# Side-chain replacements in a minibinder against an Actinomycetes protein

The surface covered by the binder consisted mainly of β-strands, together with neighbouring loops and part of a helix. It belonged to an unannotated protein from an Actinomycetes bacterium. The 86-residue minibinder laid its own strand between two target strands and brought its second and fourth helices against the adjoining surface.

Target sequence: MEISAQRVRLIHGSPYDILQKLTDAGYDMIVVRDYSGDSADLIDQSYRVLRAGGVCVLVHALHGGKVADLAQRDEITVARRELLRNLRADRERWTCSLNGLGDGVFIAVKR

Starting binder: NKDSKKSWEVLIIDEDPLDEEAIKEAKILVMAFKIVKKLGGEVTEEILEILEKKKEEAEKEDPEIGQVIKFLIILVKAYLENKKSQ

A model of the two together, with the target as the first chain:
């Protein structure tokens, strides 16, 4: 009988700095609570670091609702809007959904 | 060898300083994820229906358990959708 083990790492820092240092297929779930950097890097590194069937979760995905309001053009809102759009467009690598819980929970399941 | 033993690894990253709300949300997500992994890939619409009923009861008794179930429902839906698209 195999005994399940779970390890959780909660880290304050840049997803860019943290993910690039991690090995391939090391995690089953990656949660990003806040992110303002390059969407292509986050997408590529999350895909690499996740195990098969793993999931990327973006909490507070709507940035106080601003992502859904196209009149909002500040750099963080635009970057986050771009991230969600690029994840949704990447149907070869991700199955995505946006859920209305809280300030939005975006789920990307690694195909 | 970790490949011969099932283990679940979760990484949570926040660019902002970690406060009590961030830690509480992290715990909720981890609990929901543990439950999904215990289902072992046997997520079904029937399980989703049970969870929706359980959510309503739990929110009345304990809002934090209600939140765990809400995240669990989200994860189950996502895995069901991924399963259908493969």
């Amino acid at each position: 009988m195999e005994i399940s083990a779970q390890r959780v790492r909660l880290i304050h820092g840049s997803p860019y700095d943290i993910l690039q240092k991690l090995t391939d297929a090391g995690y089953d779930m990656i949660v990003v609570r806040d992110y303002s950097g390059d969407s292509a890097d986050l997408i590529d590194q999350s895909y690499r670091v996740l195990r098969a069937g793993g999931v990327c979760v973006l909490v507070h995905a709507l940035h106080g609702g601003k992502v859904a309001d196209l009149a909002q053009r500040d750099e963080i809102t635009v970057a986050r809007r771009e991230l969600l759009r690029n994840l949704r467009a990447d149907r070869e690598r991700w199955t995505c959904s946006l859920n209305g819980l809280g300030d939005g929970v975006f789920i990307a399941v690694k195909r | 060898n970790k490949d011969s033993k099932k283990s679940w690894e979760v990484l949570i990253i926040d660019e902002d300083p970690l406060d009590e709300e961030a830690i509480k949300e992290a715990k909720i997500l981890v609990m929901a994820f543990k439950i999904v992994k215990k289902l072992g890939g046997e997520v079904t619409e029937e399980i989703l229906e049970i969870l929706e009923k359980k959510k309503e009861e739990a929110e009345k008794e304990d809002p934090e358990i209600g939140q765990v179930i809400k995240f669990l429902i989200i994860l189950v839906k996502a895995y069901l959708e991924n399963k259908k698209s493969q």

All structures and binding changes described here were computed predictions rather than experimental observations. Each step made replacements in the binder and was compared with the running best.

## The strand and its surrounding loop and helices

The first step combined I12V in the strand with F71Y in the fourth helix, and predicted affinity held level, leaving the starting design as the running best. V12 kept its backbone pairing and its contacts with target L10 and V31, but no longer reached target R33. Y71 lay against target L101 and V105 as phenylalanine had.

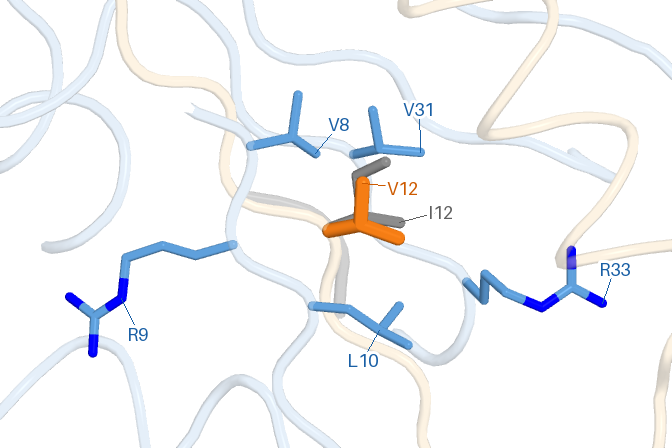
I12V near target V8, R9, L10, V31 and R33, with the old side chain gray, the new one orange and target residues blue. The close-ups each come from a single predicted structure, whose polar contacts are dashed; only those that persist from model to model count as bonds in the text.

With L11K in the strand and D16F in the following loop, predicted affinity fell sharply. L11 had rested against target I11, Y27 and I30 and paired with the backbone of target M29 and V31, whereas lysine only grazed the target. F16 removed a negative charge near target D34 and gained a backbone hydrogen bond to target H12. Placing a charge in a hydrophobic site was the likelier cause, although neither replacement was tested alone.

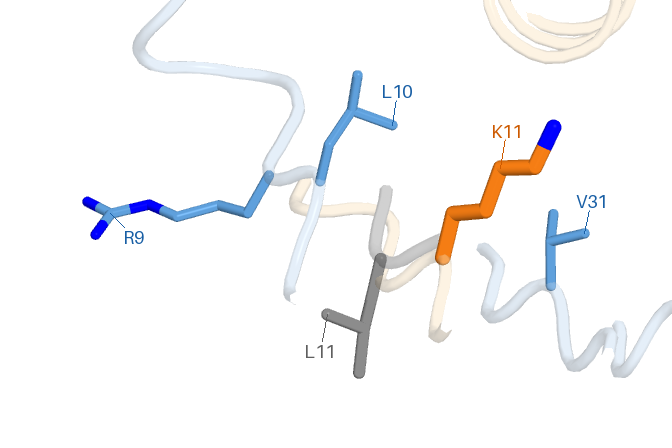
L11K near target R9, L10 and V31, with the old binder superposed on the new pose.

P17Y in the loop and E25W in the second helix also produced a large fall in predicted affinity. Tyrosine made only glancing contact with target H12, where proline had packed. Tryptophan lost the glutamate's salt bridge to target R33 and its contact with target V59. Neither aromatic ring found a firm seat, and either could have contributed.

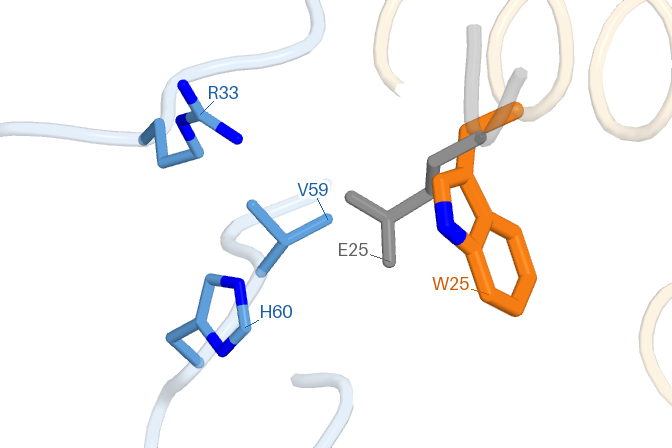
E25W with target R33, V59 and H60.

When D16S was paired with E25V, predicted affinity again fell steeply. S16 formed hydrogen bonds with target H12 and R33, but V25 could not make the salt bridge, and binder L29 lost contact with target V31. The new loop bonds apparently could not offset the losses along the helix.

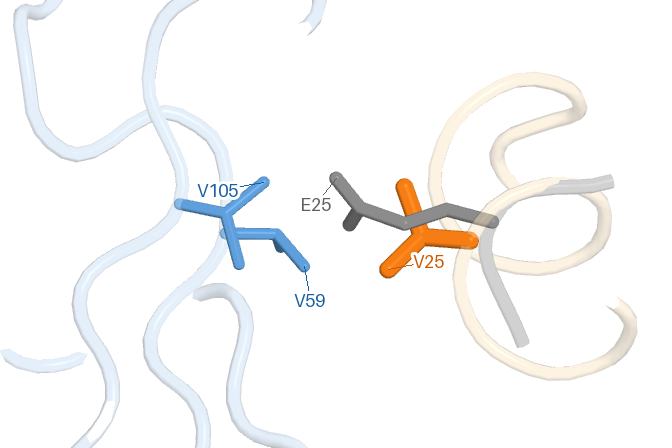
E25V with target V59 and V105, the old binder overlaid on the new pose.

D14W, at the end of the strand, and F71Y together left predicted affinity about the same. D14 had formed a salt bridge with target R33 while lying near the like charge of target D34. Tryptophan gave up both, kept the backbone pairing and leaned on target V31 and R33, so gains and losses may have cancelled. Y71 again preserved the phenylalanine's contacts.

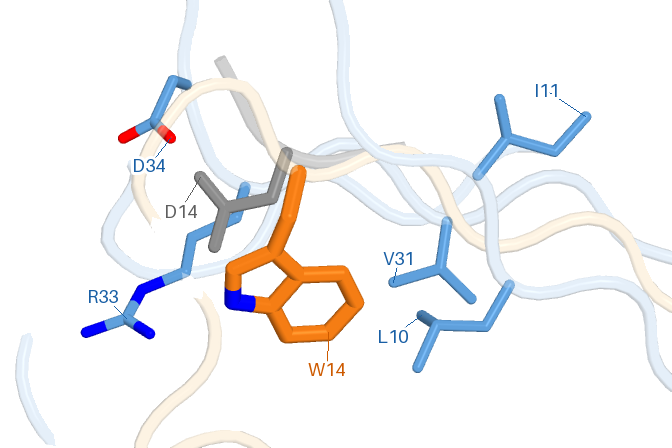
D14W with target L10, I11, V31, R33 and D34.

The next step joined E25F to N82Q in the fourth helix, and predicted affinity fell markedly. F25 still touched target V59 but offered no charge to target R33. Q82 stayed against target T95 and V109, exchanging a hydrogen bond to the former for bonds to the backbone of target V109 and K110. The missing salt bridge was a plausible cause, though not an isolated one.

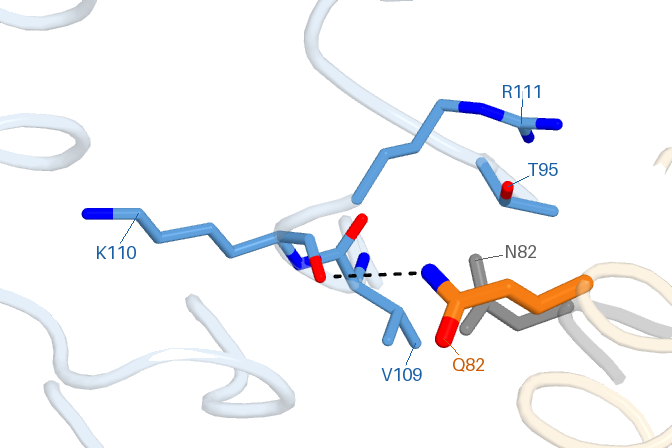
N82Q with target T95, V109, K110 and R111.

K6E in the first helix, combined with D14K, made no appreciable difference to predicted affinity. Neither residue at binder position 6 had a lasting target contact. K14 retained the backbone pairing but lay against target L10 and H12 instead of R33. As with tryptophan, an attraction and a repulsion disappeared together.

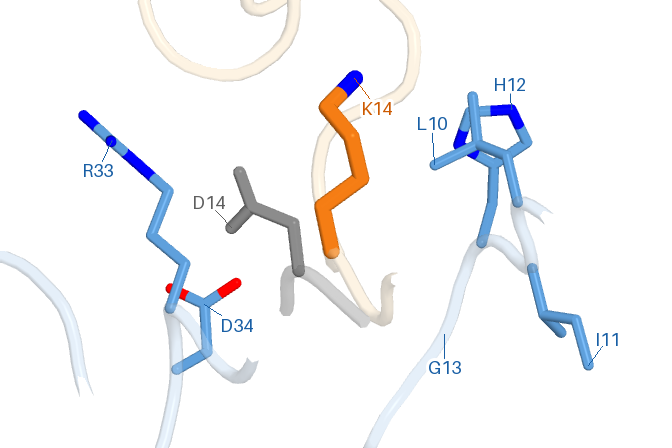
D14K with target L10, I11, H12, G13, R33 and D34.

After V10Q in the strand and E25D, predicted affinity fell far below that of the running best. Q10 kept its backbone bonds and its contact with target M29 but lost target V8. D25 had no stable partner, which suggested that a negative charge on a shorter side chain could not reach target R33. The polar glutamine may also have carried a cost.

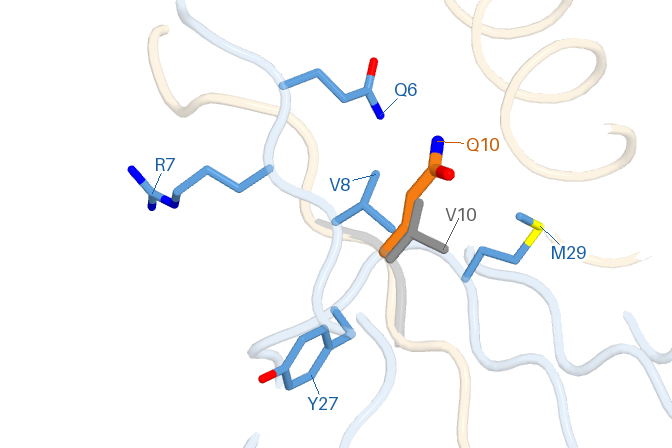
V10Q with target Q6, R7, V8, Y27 and M29.

## The ends of the strand and the helical faces

K37A, alone in the second helix, made predicted affinity fall. Lysine had only brushed target D28, and alanine made no persistent contact. These contacts explained little, although attraction between the lysine and the aspartate may have mattered.

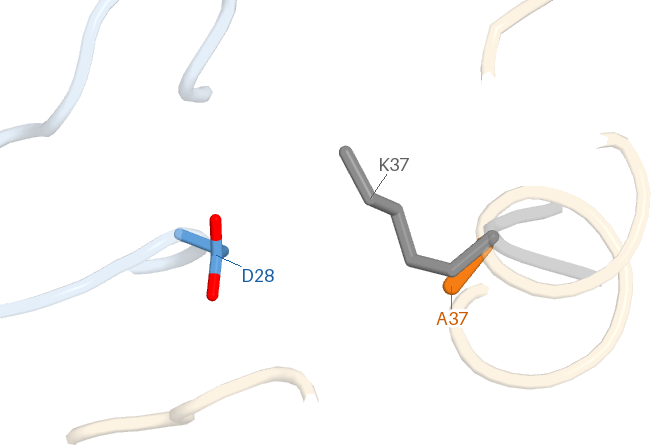
K37A with target D28.

At the start of the strand, E9V left predicted affinity essentially unchanged. Valine lost the salt bridge to target R7 but settled against target Y27 and remained paired with the backbone of target D28 and M29. That salt bridge therefore seemed replaceable.

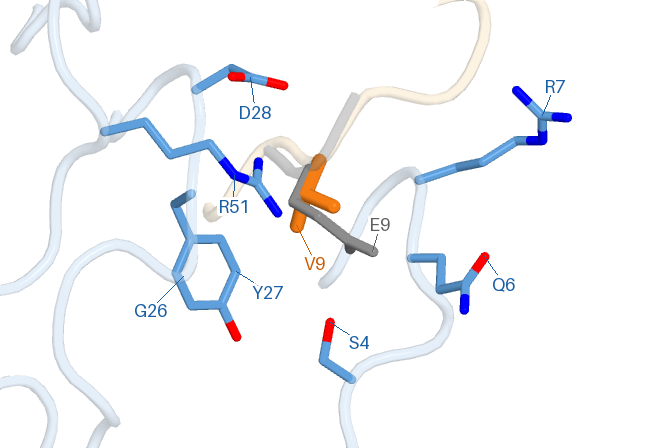
E9V with target S4, Q6, R7, G26, Y27, D28 and R51.

With D14S, predicted affinity rose, and this design replaced the starting binder as the running best. Serine gave up the salt bridge to target R33 but stayed against that residue, and it hydrogen-bonded to target D34 where aspartate had presented a like charge. Binder E15 also gained a backbone bond with target G13. Tryptophan and lysine had removed the negative charge without benefit in their paired steps, so the advantage probably depended on the small hydroxyl-bearing side chain.

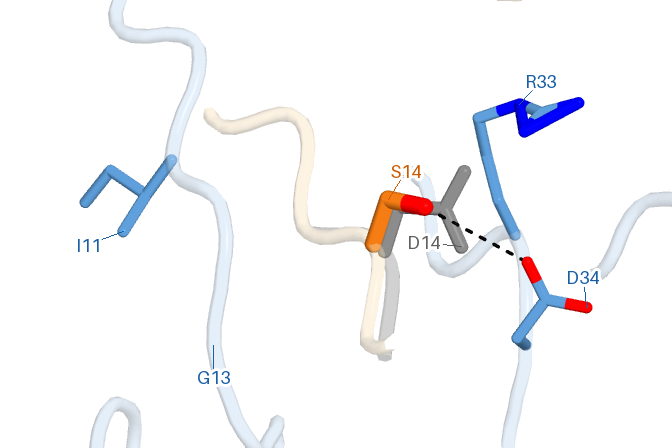
D14S with target I11, G13, R33 and D34.

On this background, F33Y in the second helix did not noticeably shift predicted affinity and was not retained. The ring remained against target D28 and M29, gaining a hydrogen bond to the aspartate while losing contact with target V55. The exchange appeared to be roughly even.

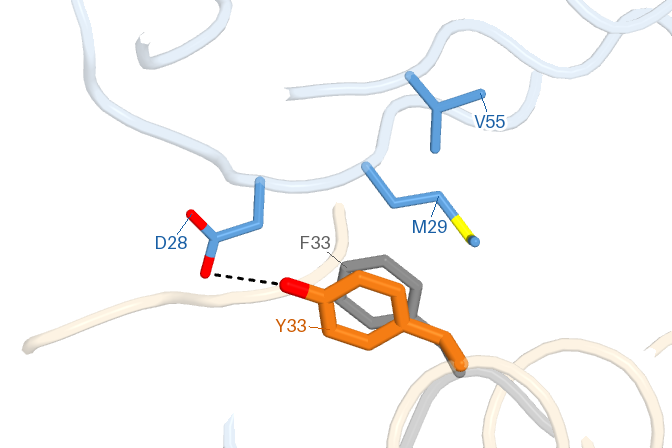
F33Y with target D28, M29 and V55.

V10A likewise kept predicted affinity level and was set aside. Alanine lost target V8 but preserved the contact with target M29 and the backbone bonds to target R7 and R9. Loss of the V8 contact was thus unlikely, by itself, to explain the earlier fall with V10Q and E25D.

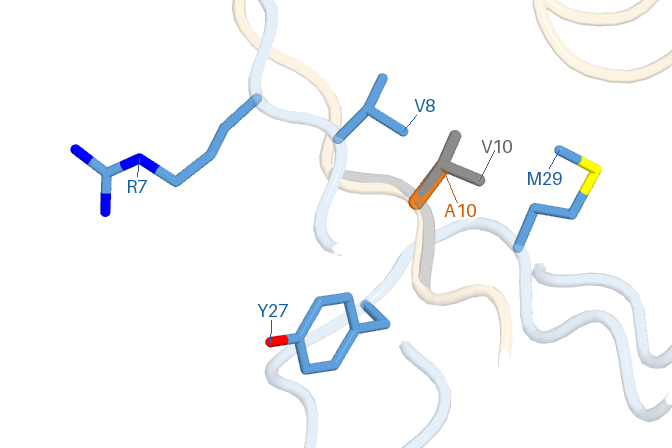
V10A with target R7, V8, Y27 and M29.

F71G brought a steep fall in predicted affinity. Phenylalanine had covered target V105, whereas glycine made no sustained contact, and binder L11 and L18 also lost their contacts with target I30 and L10, respectively. Since tyrosine had been tolerated, the site probably needed bulk against its hydrophobic surface. Glycine may also have destabilised the fourth helix.

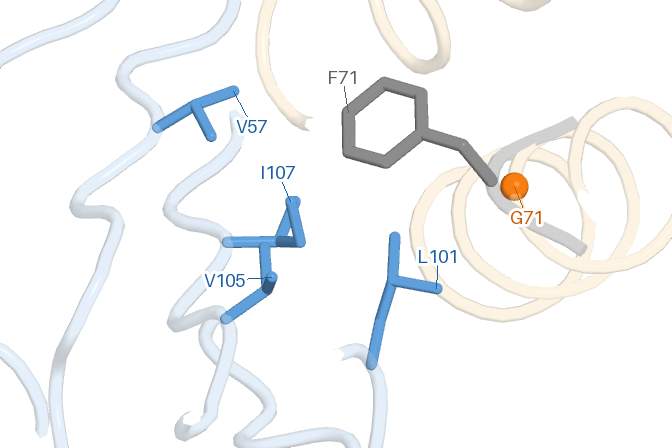
F71G with target V57, L101, V105 and I107.

S7N, in the loop before the strand, was introduced with E9R. Predicted affinity rose, and both joined D14S in the running best. Whereas S7 had scarcely met target R7, the backbone of N7 hydrogen-bonded to target R51. Binder R9 kept the strand pairing and added hydrogen bonds to target Y27 and the backbone of target Q6, as suited a long side chain rich in donors. The backbones of binder K6 and W8 also bonded to target R7. This network plausibly secured the strand's beginning, but neither replacement could be credited separately.

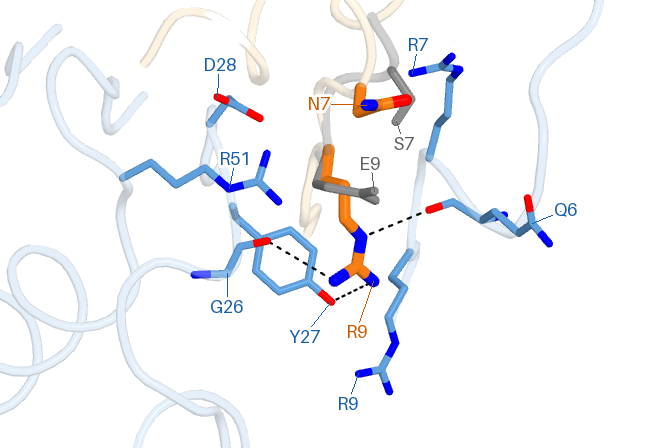
E9R and S7N with target Q6, R7, R9, G26, Y27, D28 and R51.

## The second helix, the loop and the middle of the strand

Under E25K and K27T, both in the second helix, predicted affinity fell. E25 had engaged target R33, V59 and H60, and K27 had lain against target I3, but neither new residue held a contact. A lysine would be expected to repel target R33, although the loss at binder position 27 may have contributed.

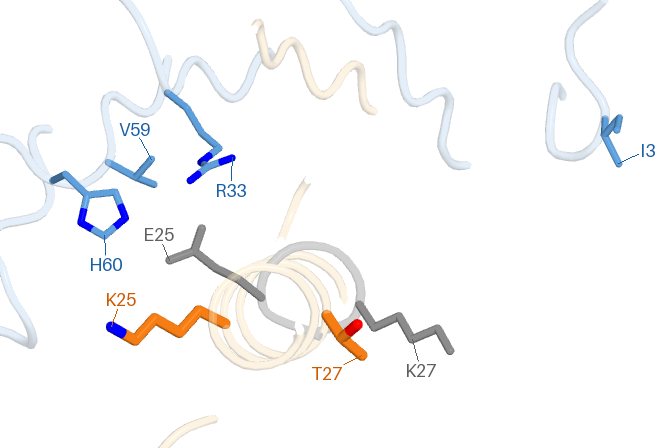
E25K and K27T with target I3, R33, V59 and H60.

The loop replacements E15K and L18F also led to a fall in predicted affinity. K15 remained beside target S14 and D34 but lost the contact with target P15 and the backbone bond to target H12. F18 did not reproduce the leucine's fit against target L10 and H12. The loop seemed less well seated, despite a new salt bridge between binder D19 and target R33.

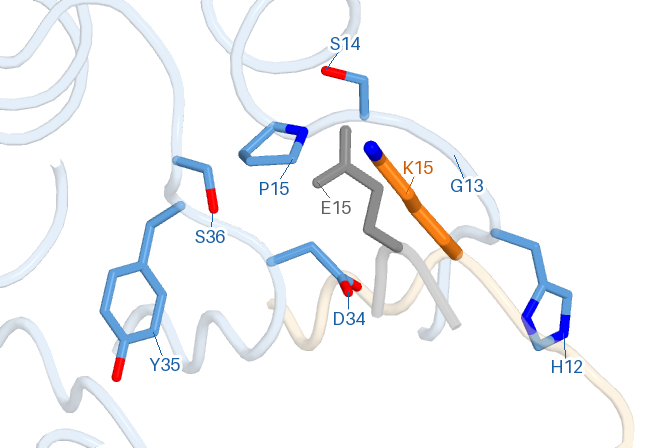
E15K with target H12, G13, S14, P15, D34, Y35 and S36.

In the middle of the strand, L11F and I12T together caused predicted affinity to fall. F11 reached target I18 and L22 but lost target I30, while T12 kept the isoleucine's partners, placing a hydroxyl beside hydrophobic target L10 and V31. Binder N7, W8 and S14 lost hydrogen bonds. Either the larger ring or the added polarity could have disturbed the fit.

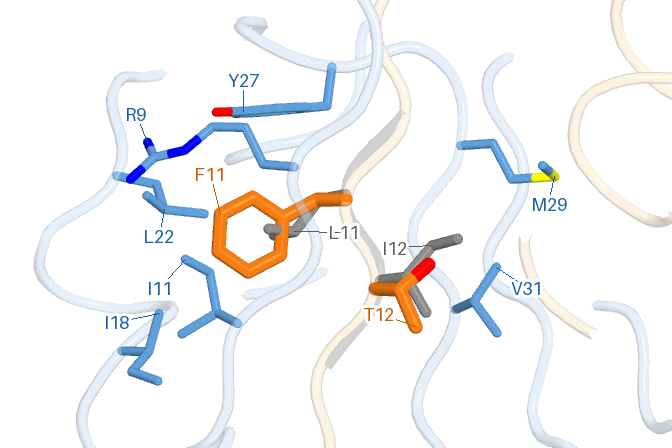
L11F and I12T with target R9, I11, I18, L22, Y27, M29 and V31.

The neighbouring replacement I13L left predicted affinity much as it was and was not carried forward. Leucine preserved the backbone pairing and the contacts with target P15, I18 and L19, and also touched target I11. This pocket appeared to accept either aliphatic shape.

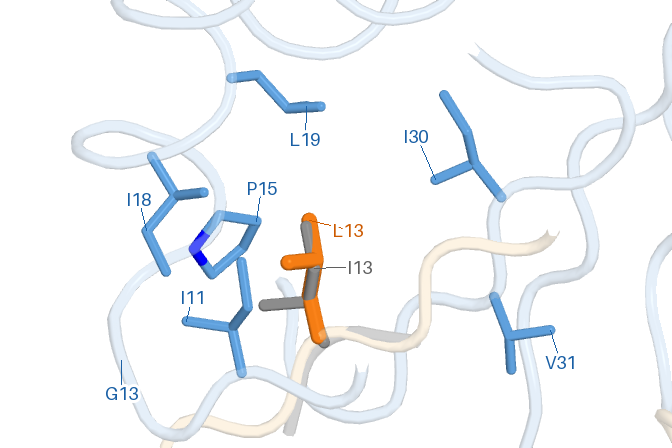
I13L with target I11, G13, P15, I18, L19, I30 and V31.

## The interface as a whole

The best design overall carried S7N, E9R and D14S. Its predicted affinity was higher than that of the starting binder, and its interface was modelled with confidence.

Final binder: NKDSKKNWRVLIISEDPLDEEAIKEAKILVMAFKIVKKLGGEVTEEILEILEKKKEEAEKEDPEIGQVIKFLIILVKAYLENKKSQ

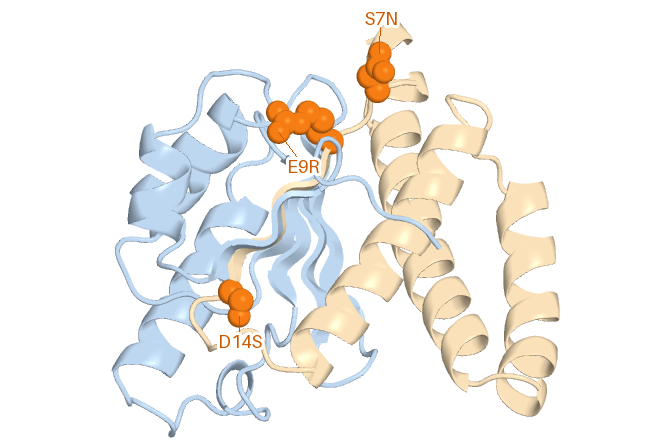
The final complex, with the target pale blue, the binder pale orange and side chains that differ from the start as orange spheres.

The predictions favored a binder strand, positions 9 to 14, paired with the target's backbone on both sides and hydrophobic in the middle: leucine at 11, isoleucine or valine at 12, and isoleucine or leucine at 13. Valine or alanine sufficed at 10. The ends were best served by hydrogen-bonding residues, with asparagine at 7 and arginine at 9 as a pair, and serine at 14 beside target R33 and D34.

On the binder's helices, the predictions favored glutamate at 25 to reach target R33, lysine at 37 near target D28, and an aromatic ring at 71 over target L101 and V105, while position 33 accepted phenylalanine or tyrosine. They argued most directly against stripping the side chains from 37 or 71. From paired replacements only, they also argued against exchanging E25, even for aspartate, placing charge or extra bulk at 11 or polarity at 12, and putting aromatic rings into the loop at 16 to 18.